Scientist: How does a nanobody grip a surface where greasy side chains, charged groups and exposed backbone lie side by side, each needing a different partner? That is the problem on the BRCT domain of DNA ligase from Mycobacterium leprae.

The target sequence is: SVLPTCEGLTIVVTGSLAGFSRDDAKEAIVARGGKVAGSVSKKIAYVVVGDLPGYKYDKAVELGVPILNEDGFRLLLEQGPPVQQVVD

The starting nanobody is: QVQLVETGGGSVQAGDSLTLSCAASERITALDTAGWYRQVPGKEREPVAALRVRSGRTNYADSVEGRFTISRDNAKNTMYLRMSSLKPEDTAVYYCAAARWDRLGLLEMYWGQGTQVTVSS

Here is the predicted structure of the unmutated complex.
């Protein structure tokens, strides 16, 4: 088993990741206590963006949902939510 | 920290053109996305135009398609929104926005302070 670094998080993955198939990304999130959603809403903790992410990237920006690239996704899986710059 | 300063707002009549400028404190080529948003008091801020820096791809809100053009001048570190055929419903505060990845792989969003555009009939 792995650490529950995604416990309580609902995550959207969009675009193509170099190191994860769609199923691999879903399995990684679920194994760590998270959920995967297909749509971006204010309830989404993170939108993970690969290549050619389409409208989900734009929606996440509009709604102010935190957005991670693949490196950020790996850190999330390994260490849990990163420190965010809420004071800037 | 990327600082963005909008200029070019003002009062115009319906049918007029206006160009907004956004000066960035860092090179535009270091950004992932640049764009323009607008907000009418009492409503949520909405996207107007976006430019994906690497690909050069642009996206526009349906309400401005064909009338507004986003562009950039990398040498001047400046982004532009050219607005033509302006309508009273385009009245809003317009915000320049930019984004890039930080070292933690999190997208950092930067916003200007906004510039007022008022379109009278």
């Amino acid at each position: 088993s792995v650490l529950p670094t995604c416990e309580g998080l609902t995550i959207v993955v969009t675009g193509s990741l170099a190191g994860f198939s769609r199923d691999d990304a879903k399995e990684a999130i679920v194994a760590r206590g998270g959920k995967v959603a297909g749509s971006v809403s204010k309830k989404i903790a993170y939108v993970v963006v690969g290549d050619l992410p389409g409208y989900k990237y734009d929606k996440a920006v509009e709604l102010g949902v935190p957005i991670l690239n693949e490196d950020g996704f790996r850190l999330l899986l390994e260490q849990g939510p990163p420190v965010q710059q809420v004071v800037d | 920290q990327v600082q963005l300063v909008e200029t070019g707002g003002g009062s115009v009549q319906a049918g007029d053109s206006l160009t907004l400028s956004c000066a960035a404190s860092e090179r535009i080529t270091a950004l992932d996305t640049a764009g323009w948003y607008r907000q009418v008091p009492g409503k949520e801020r909405e996207p107007v135009a976006a430019l994906r820096v690497r690909s050069g791809r642009t996206n526009y809100a349906d309400s401005v398609e064909g009338r507004f053009t986003i562009s950039r001048d990398n040498a001047k570190n400046t982004m532009y929104l050219r607005m033509s055929s302006l309508k009273p419903e385009d009245t809003a505060v317009y915000y320049c926005a930019a984004a890039r990845w930080d070292r933690l792989g999190l997208l950092e969003m930067y916003w200007g302070q906004g510039t007022q555009v008022t379109v009278s009939s």

Colleague: All structures and outcomes here are computed from models of the interface, not measured. Numbering runs sequentially along each chain, with no antibody scheme. Initially, binder T33 hydrogen-bonds to target Y57, and binder R52 lies against that ring. In CDR3, W101, L106, L107 and M109 cover a largely nonpolar patch including target V61, I67 and L68, while binder G105 and L107 pair backbone to backbone with target N69 and I67.

Scientist: What happens with L104E, L107I and M109D in the binder's CDR3?

Colleague: Computed binding goes down sharply, and the complex cannot be modelled reliably. Binder L107 lay against target Y57 and I67, M109 against V61, and L104 near L75. Acids on that greasy surface may be costly, as may branching beside a paired backbone.

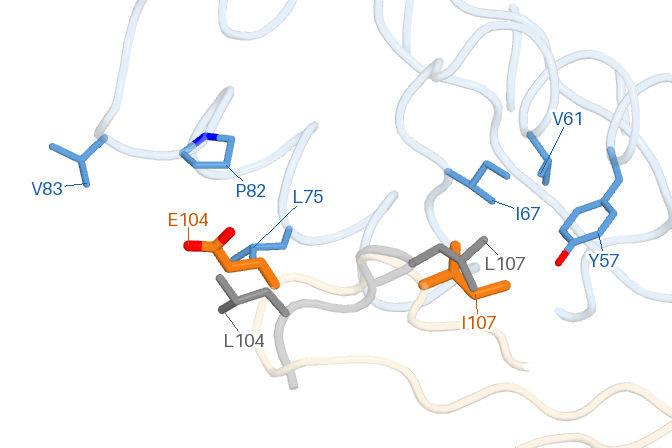
L104E and L107I near target Y57, V61, I67 and L75, with old side chains gray, new ones orange and target residues blue. The close-ups each come from a single predicted structure, whose polar contacts are dashed; the text goes by what most predictions agree on, which may be fewer bonds.

Scientist: And R52F in CDR2, with W101F and R103S in CDR3?

Colleague: That comes out ahead in the prediction and becomes the parent sequence, the one to build on and compare against. Binder F52 keeps the contact with target Y57, perhaps suiting that ring better than arginine. Binder F101 retains target I67, L68 and N69 but releases V49. Position 103 makes no lasting contact either way.

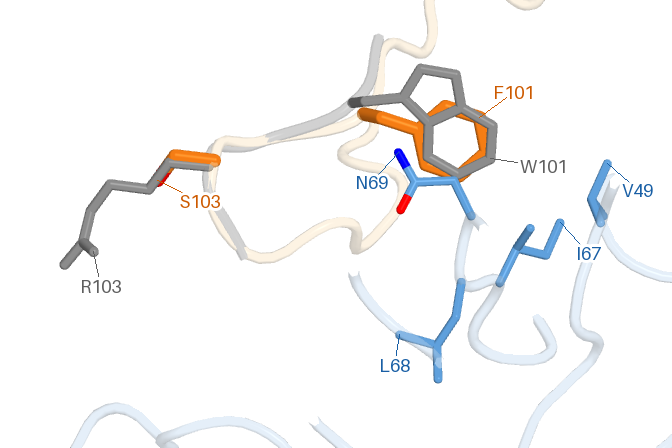
W101F and R103S, with target V49, I67, L68 and N69.

Scientist: What about N59Y in CDR2 with F101W?

Colleague: It is inferior by the score, so we keep the parent. Binder Y59 reaches target D58, W101 regains target V49, and binder L104 meets target P82. Those added contacts do not explain the decline.

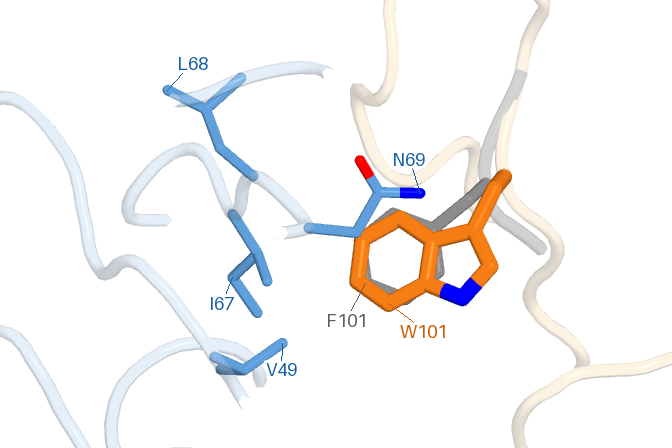
F101W beside target V49, I67, L68 and N69.

Scientist: How do G105S and L106Y in CDR3 fare?

Colleague: They are predicted to weaken binding and are dropped. Binder Y106 spreads beyond target L68 to Y46, P66 and P82. Binder S105 hydrogen-bonds to target N69, but glycine's backbone pairing is gone, which may outweigh the wider coverage.

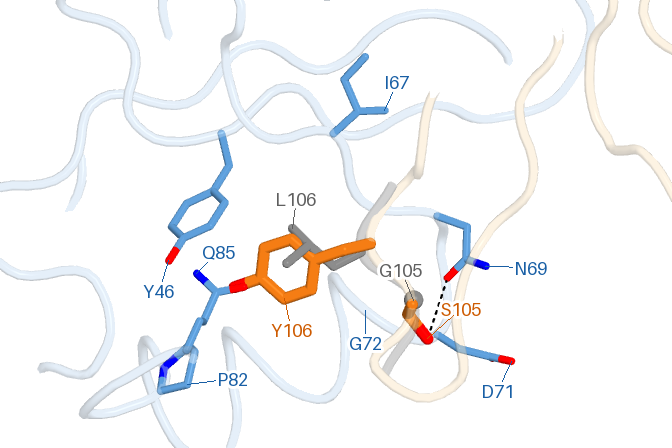
L106Y and G105S near target Y46, N69 and P82.

Scientist: Suppose the step is T33S in CDR1 with R57A in CDR2?

Colleague: Computed binding goes up, and both replacements are carried forward. Binder S33 preserves the hydrogen bond to target Y57. Binder R57 only grazed target P53, and alanine only grazes L52, so the contacts offer no clear reason.

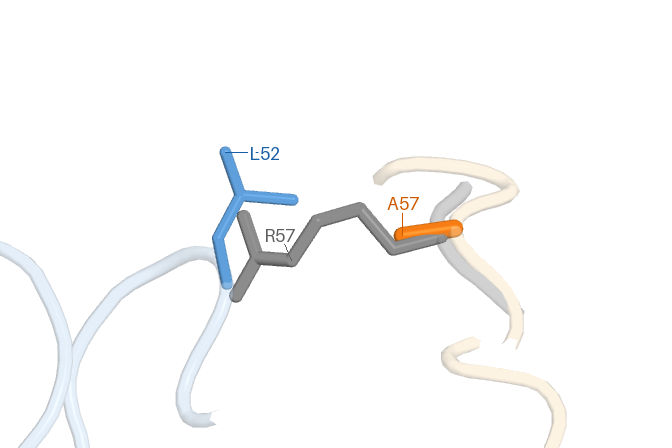
R57A near target L52, with the old binder overlaid on the new pose.

Scientist: What do S33P and L106M do?

Colleague: They come out behind in the prediction, leaving the parent in place. Binder M106 adds target P82 to L68. Proline at binder 33 touches target V61 but has no hydroxyl for Y57. The framework also loses contacts: binder Y37 and W111 with target V61, and binder P47 with target D58. That looser seating may explain it.

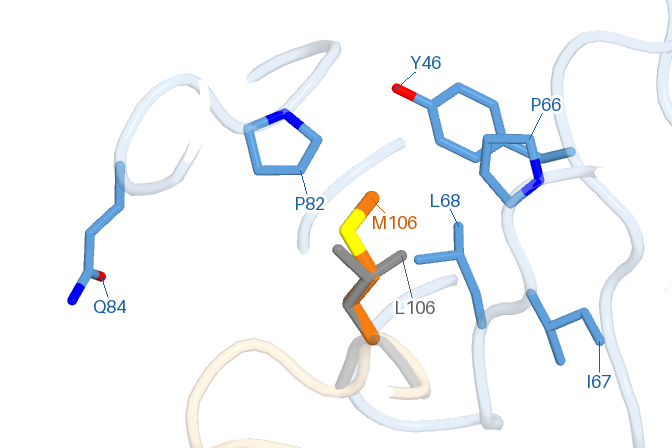
L106M near target P66, L68 and P82.

Scientist: And F52Y with A57S, both in CDR2?

Colleague: The pair is predicted to diminish binding and is set aside. Binder Y52 meets target P53 and Y57 just as phenylalanine did, with no hydrogen bond to the target for its hydroxyl. Binder S57 loses a faint touch on target L52. Neither change clearly accounts for the result.

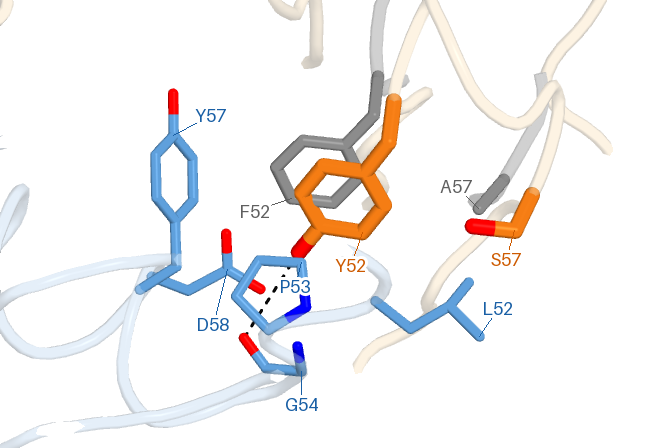
F52Y and A57S near target L52, P53, Y57 and D58.

Scientist: What about I28T and A34L in CDR1, plus M109A?

Colleague: This design is superior by the score and becomes the parent. Binder positions 28 and 34 stay off the target, and A109 merely brushes target V61, where methionine rested. Meanwhile binder S33 settles against target Y57, and binder Y37 against target E62. The nanobody may sit differently, though no single replacement can take the credit.

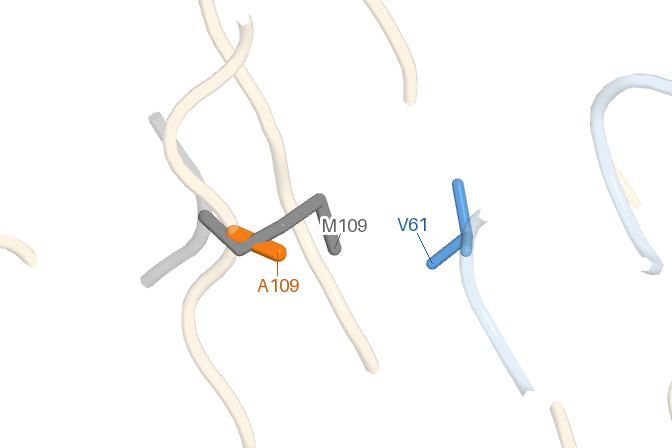
M109A beside target V61.

Scientist: How does a step with A30S, F52Y and L104M turn out?

Colleague: It is predicted to strengthen binding, and all three stay. Binder F52 had no stable contact in this parent, whereas Y52 lies against target P53, Y57 and D58 and hydrogen-bonds to D58. The hydroxyl apparently finds a partner this time, so a replacement's value can depend on its surroundings. Binder M104 also fits more closely against target L75, while S30 stays clear.

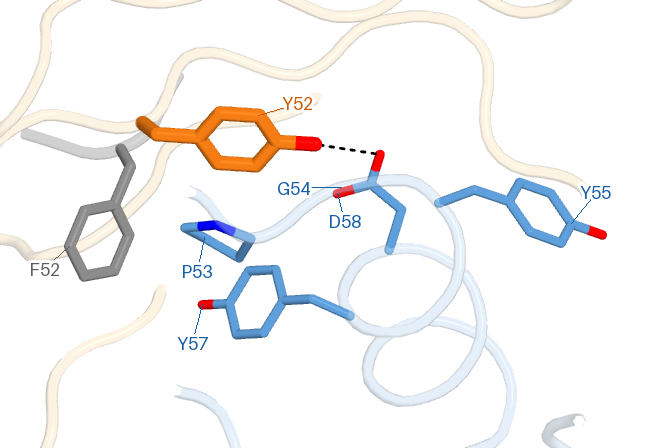
F52Y among target P53, G54, Y57 and D58.

Scientist: What follows from A50E and N59V in CDR2, with L106I?

Colleague: The design falls far behind in the prediction and is discarded. Binder E50 puts a negative charge beside target D58, V59 cannot make asparagine's hydrogen bond to that acid, and binder Y37 loses its bond to the D58 backbone. Repulsion and lost bonds probably outweigh the gains, binder I106 reaching target P82 and binder Y52 bonding to the target G54 backbone.

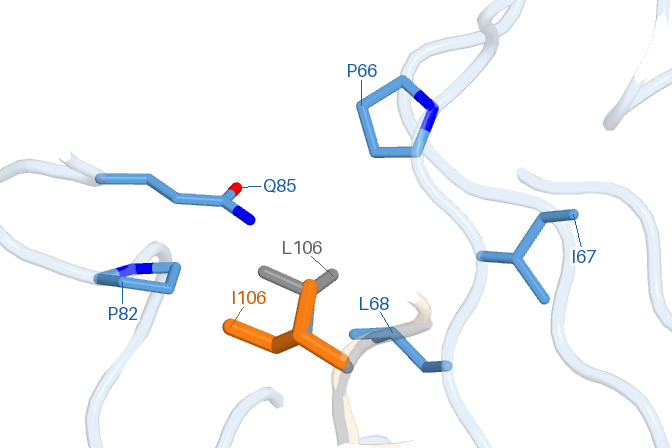
L106I near target P66, L68 and P82.

Scientist: And S33F with G105N?

Colleague: They are predicted to boost binding, giving a new parent. Binder F33 trades the hydrogen bond to target Y57 for ring contact across Y57, D58 and V61. Unlike serine earlier, binder N105 keeps the backbone pairing with target N69, adding another hydrogen bond there and touching D71 and G72. Asparagine tolerates backbone shapes usually taken by glycine, which may be why. Binder Y52 also bonds to the target G54 backbone. Either replacement could drive the gain.

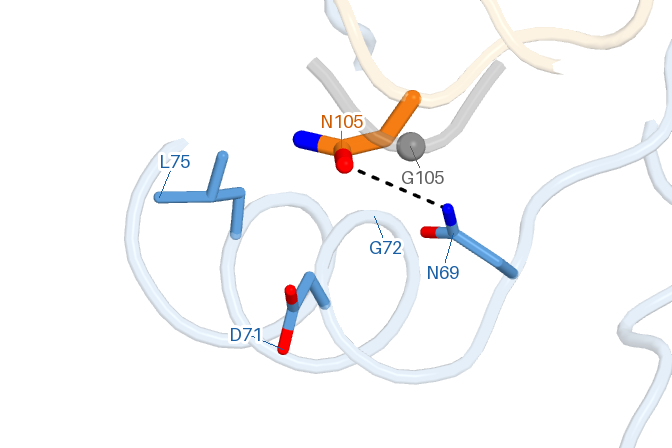
G105N beside target N69, D71 and G72.

Scientist: What if the binder takes Y52F, M104L and N105G?

Colleague: Computed binding goes down steeply, so the parent stands. Binder F52 still touches target P53 and Y57 but cannot bond to G54 or D58. Binder G105 keeps only the backbone pairing with target N69, and L104 just skims target P82, where methionine now rests. The lost hydrogen bonds are a plausible cause.

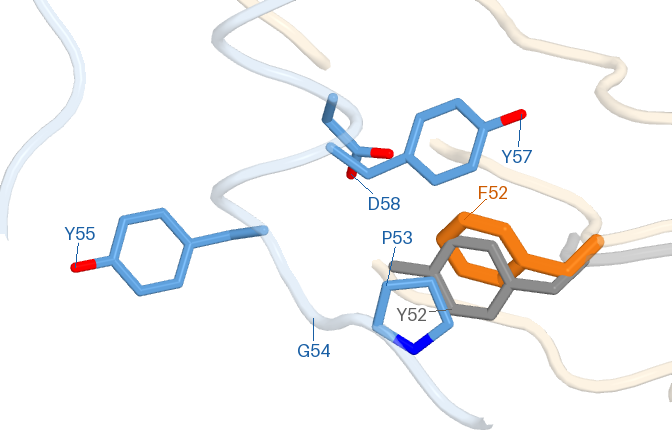
Y52F among target P53, G54, Y57 and D58.

Scientist: How about N59P and L106M?

Colleague: That combination is inferior by the score and is not kept. Binder P59 cannot donate a hydrogen bond to target D58, and M106 leaves target L68 and P82 for P66. Either loss could be responsible.

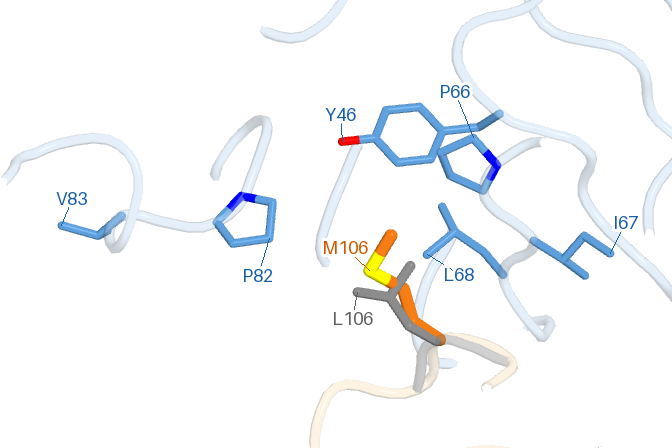
L106M near target P66, L68 and P82.

Scientist: And D32F in CDR1, S55D in CDR2 and L106H?

Colleague: They are predicted to weaken binding greatly, with no trustworthy placement on the target, and are dropped. Binder D32 and S55 only skirted target Y57 and L52, while L106 covered L68 and P82. Polar histidine may suit that patch poorly, but the cause is uncertain.

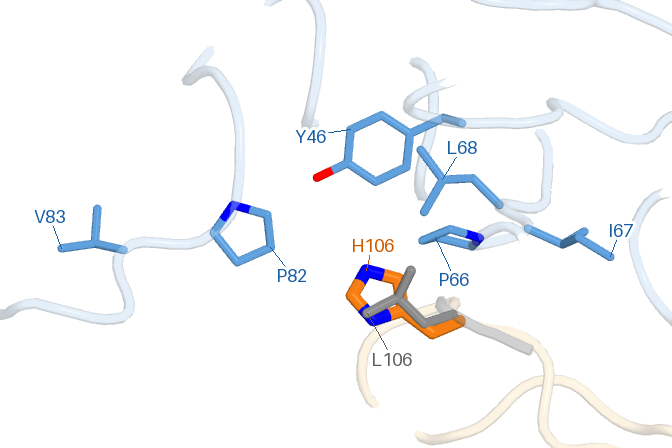
L106H with target Y46, P66, L68 and P82.

Scientist: What does the prediction say for F33L, F101Q and L106N?

Colleague: This comes out far behind, again without a dependable model, and the parent remains. Binder F101 and L106 covered target I67, L68 and P82 between them, and polar amides probably replace that cover badly. Position 33 also loses the ring that spanned target Y57, D58 and V61.

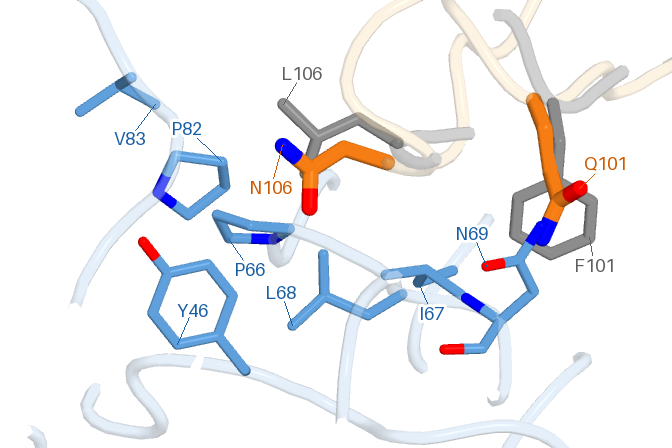
F101Q and L106N near target I67, L68, N69 and P82, with the variant overlaid on the earlier design's pose.

Scientist: What about S55N with F101Y?

Colleague: Computed binding is essentially unchanged, and the parent is retained. Binder N55 grazes target L52 as serine did, and Y101 meets target I67, L68 and N69 like phenylalanine. Binder F33 slips off target D58, but the extra hydroxyl at 101 seems tolerated.

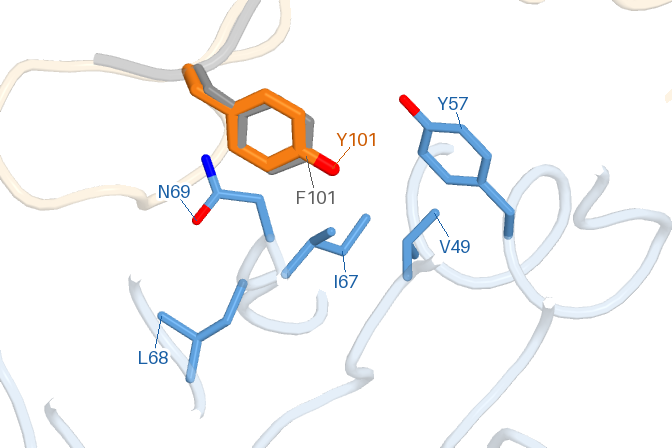
F101Y beside target I67, L68 and N69.

Scientist: And Y52A with F101Y?

Colleague: That is predicted to diminish binding severely and is rejected. Binder Y101 holds the same contacts and seemed harmless in the previous step, which points to Y52A. Alanine gives up both the ring against target Y57 and the bonds to G54 and D58. Binder F33 also leaves target D58 and V61, and binder Y37 loses its D58 backbone bond, suggesting that tyrosine 52 helps seat its neighbors.

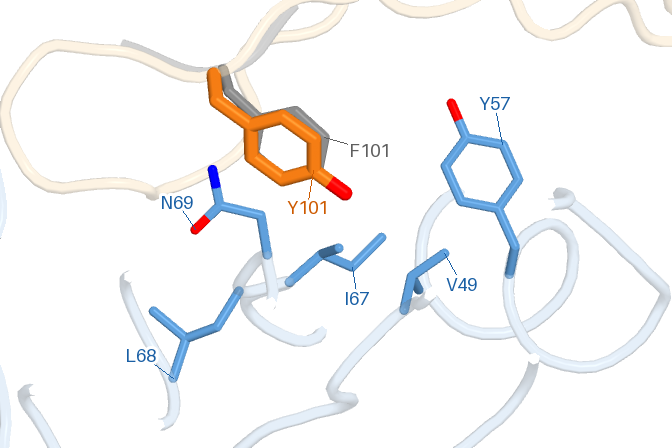
F101Y with target Y57, I67, L68 and N69.

Scientist: Which design is best overall?

Colleague: The parent formed by S33F and G105N. It is far superior to the start by the score, and its interface is modelled with confidence.

Its sequence is: QVQLVETGGGSVQAGDSLTLSCAASERTTSLDFLGWYRQVPGKEREPVAALYVRSGATNYADSVEGRFTISRDNAKNTMYLRMSSLKPEDTAVYYCAAARFDSMNLLEAYWGQGTQVTVSS

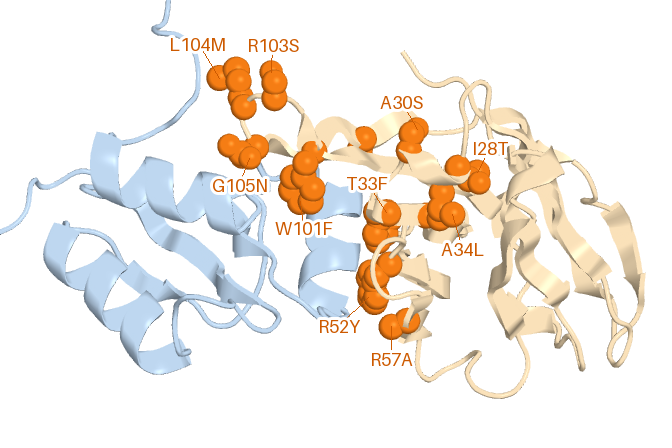
The whole final complex, with the target pale blue, the binder pale orange and side chains that differ from the start as orange spheres.

Scientist: So what does this target want from a binder?

Colleague: The predictions favor covering two neighboring areas, though replacements came in groups, so individual roles are inferred. Around target Y57 and D58, they favor an aromatic ring at binder 33, a tyrosine at 52 whose hydroxyl finds partners, and a hydrogen-bond donor such as asparagine at 59. Binder framework residues Y37, R45, P47 and W111 extend the grip along that helix to target E62.

Along target I67 to N69, they favor phenylalanine or tyrosine at binder 101, leucines at 106 and 107, and asparagine at 105, with the backbone pairing intact. Methionine at binder 104 reaches target P82, and alanine suffices at 109. They disfavor an acid beside target D58, removing that residue's hydrogen-bond partners, shrinking binder 52, and putting charged or polar side chains over the nonpolar patch.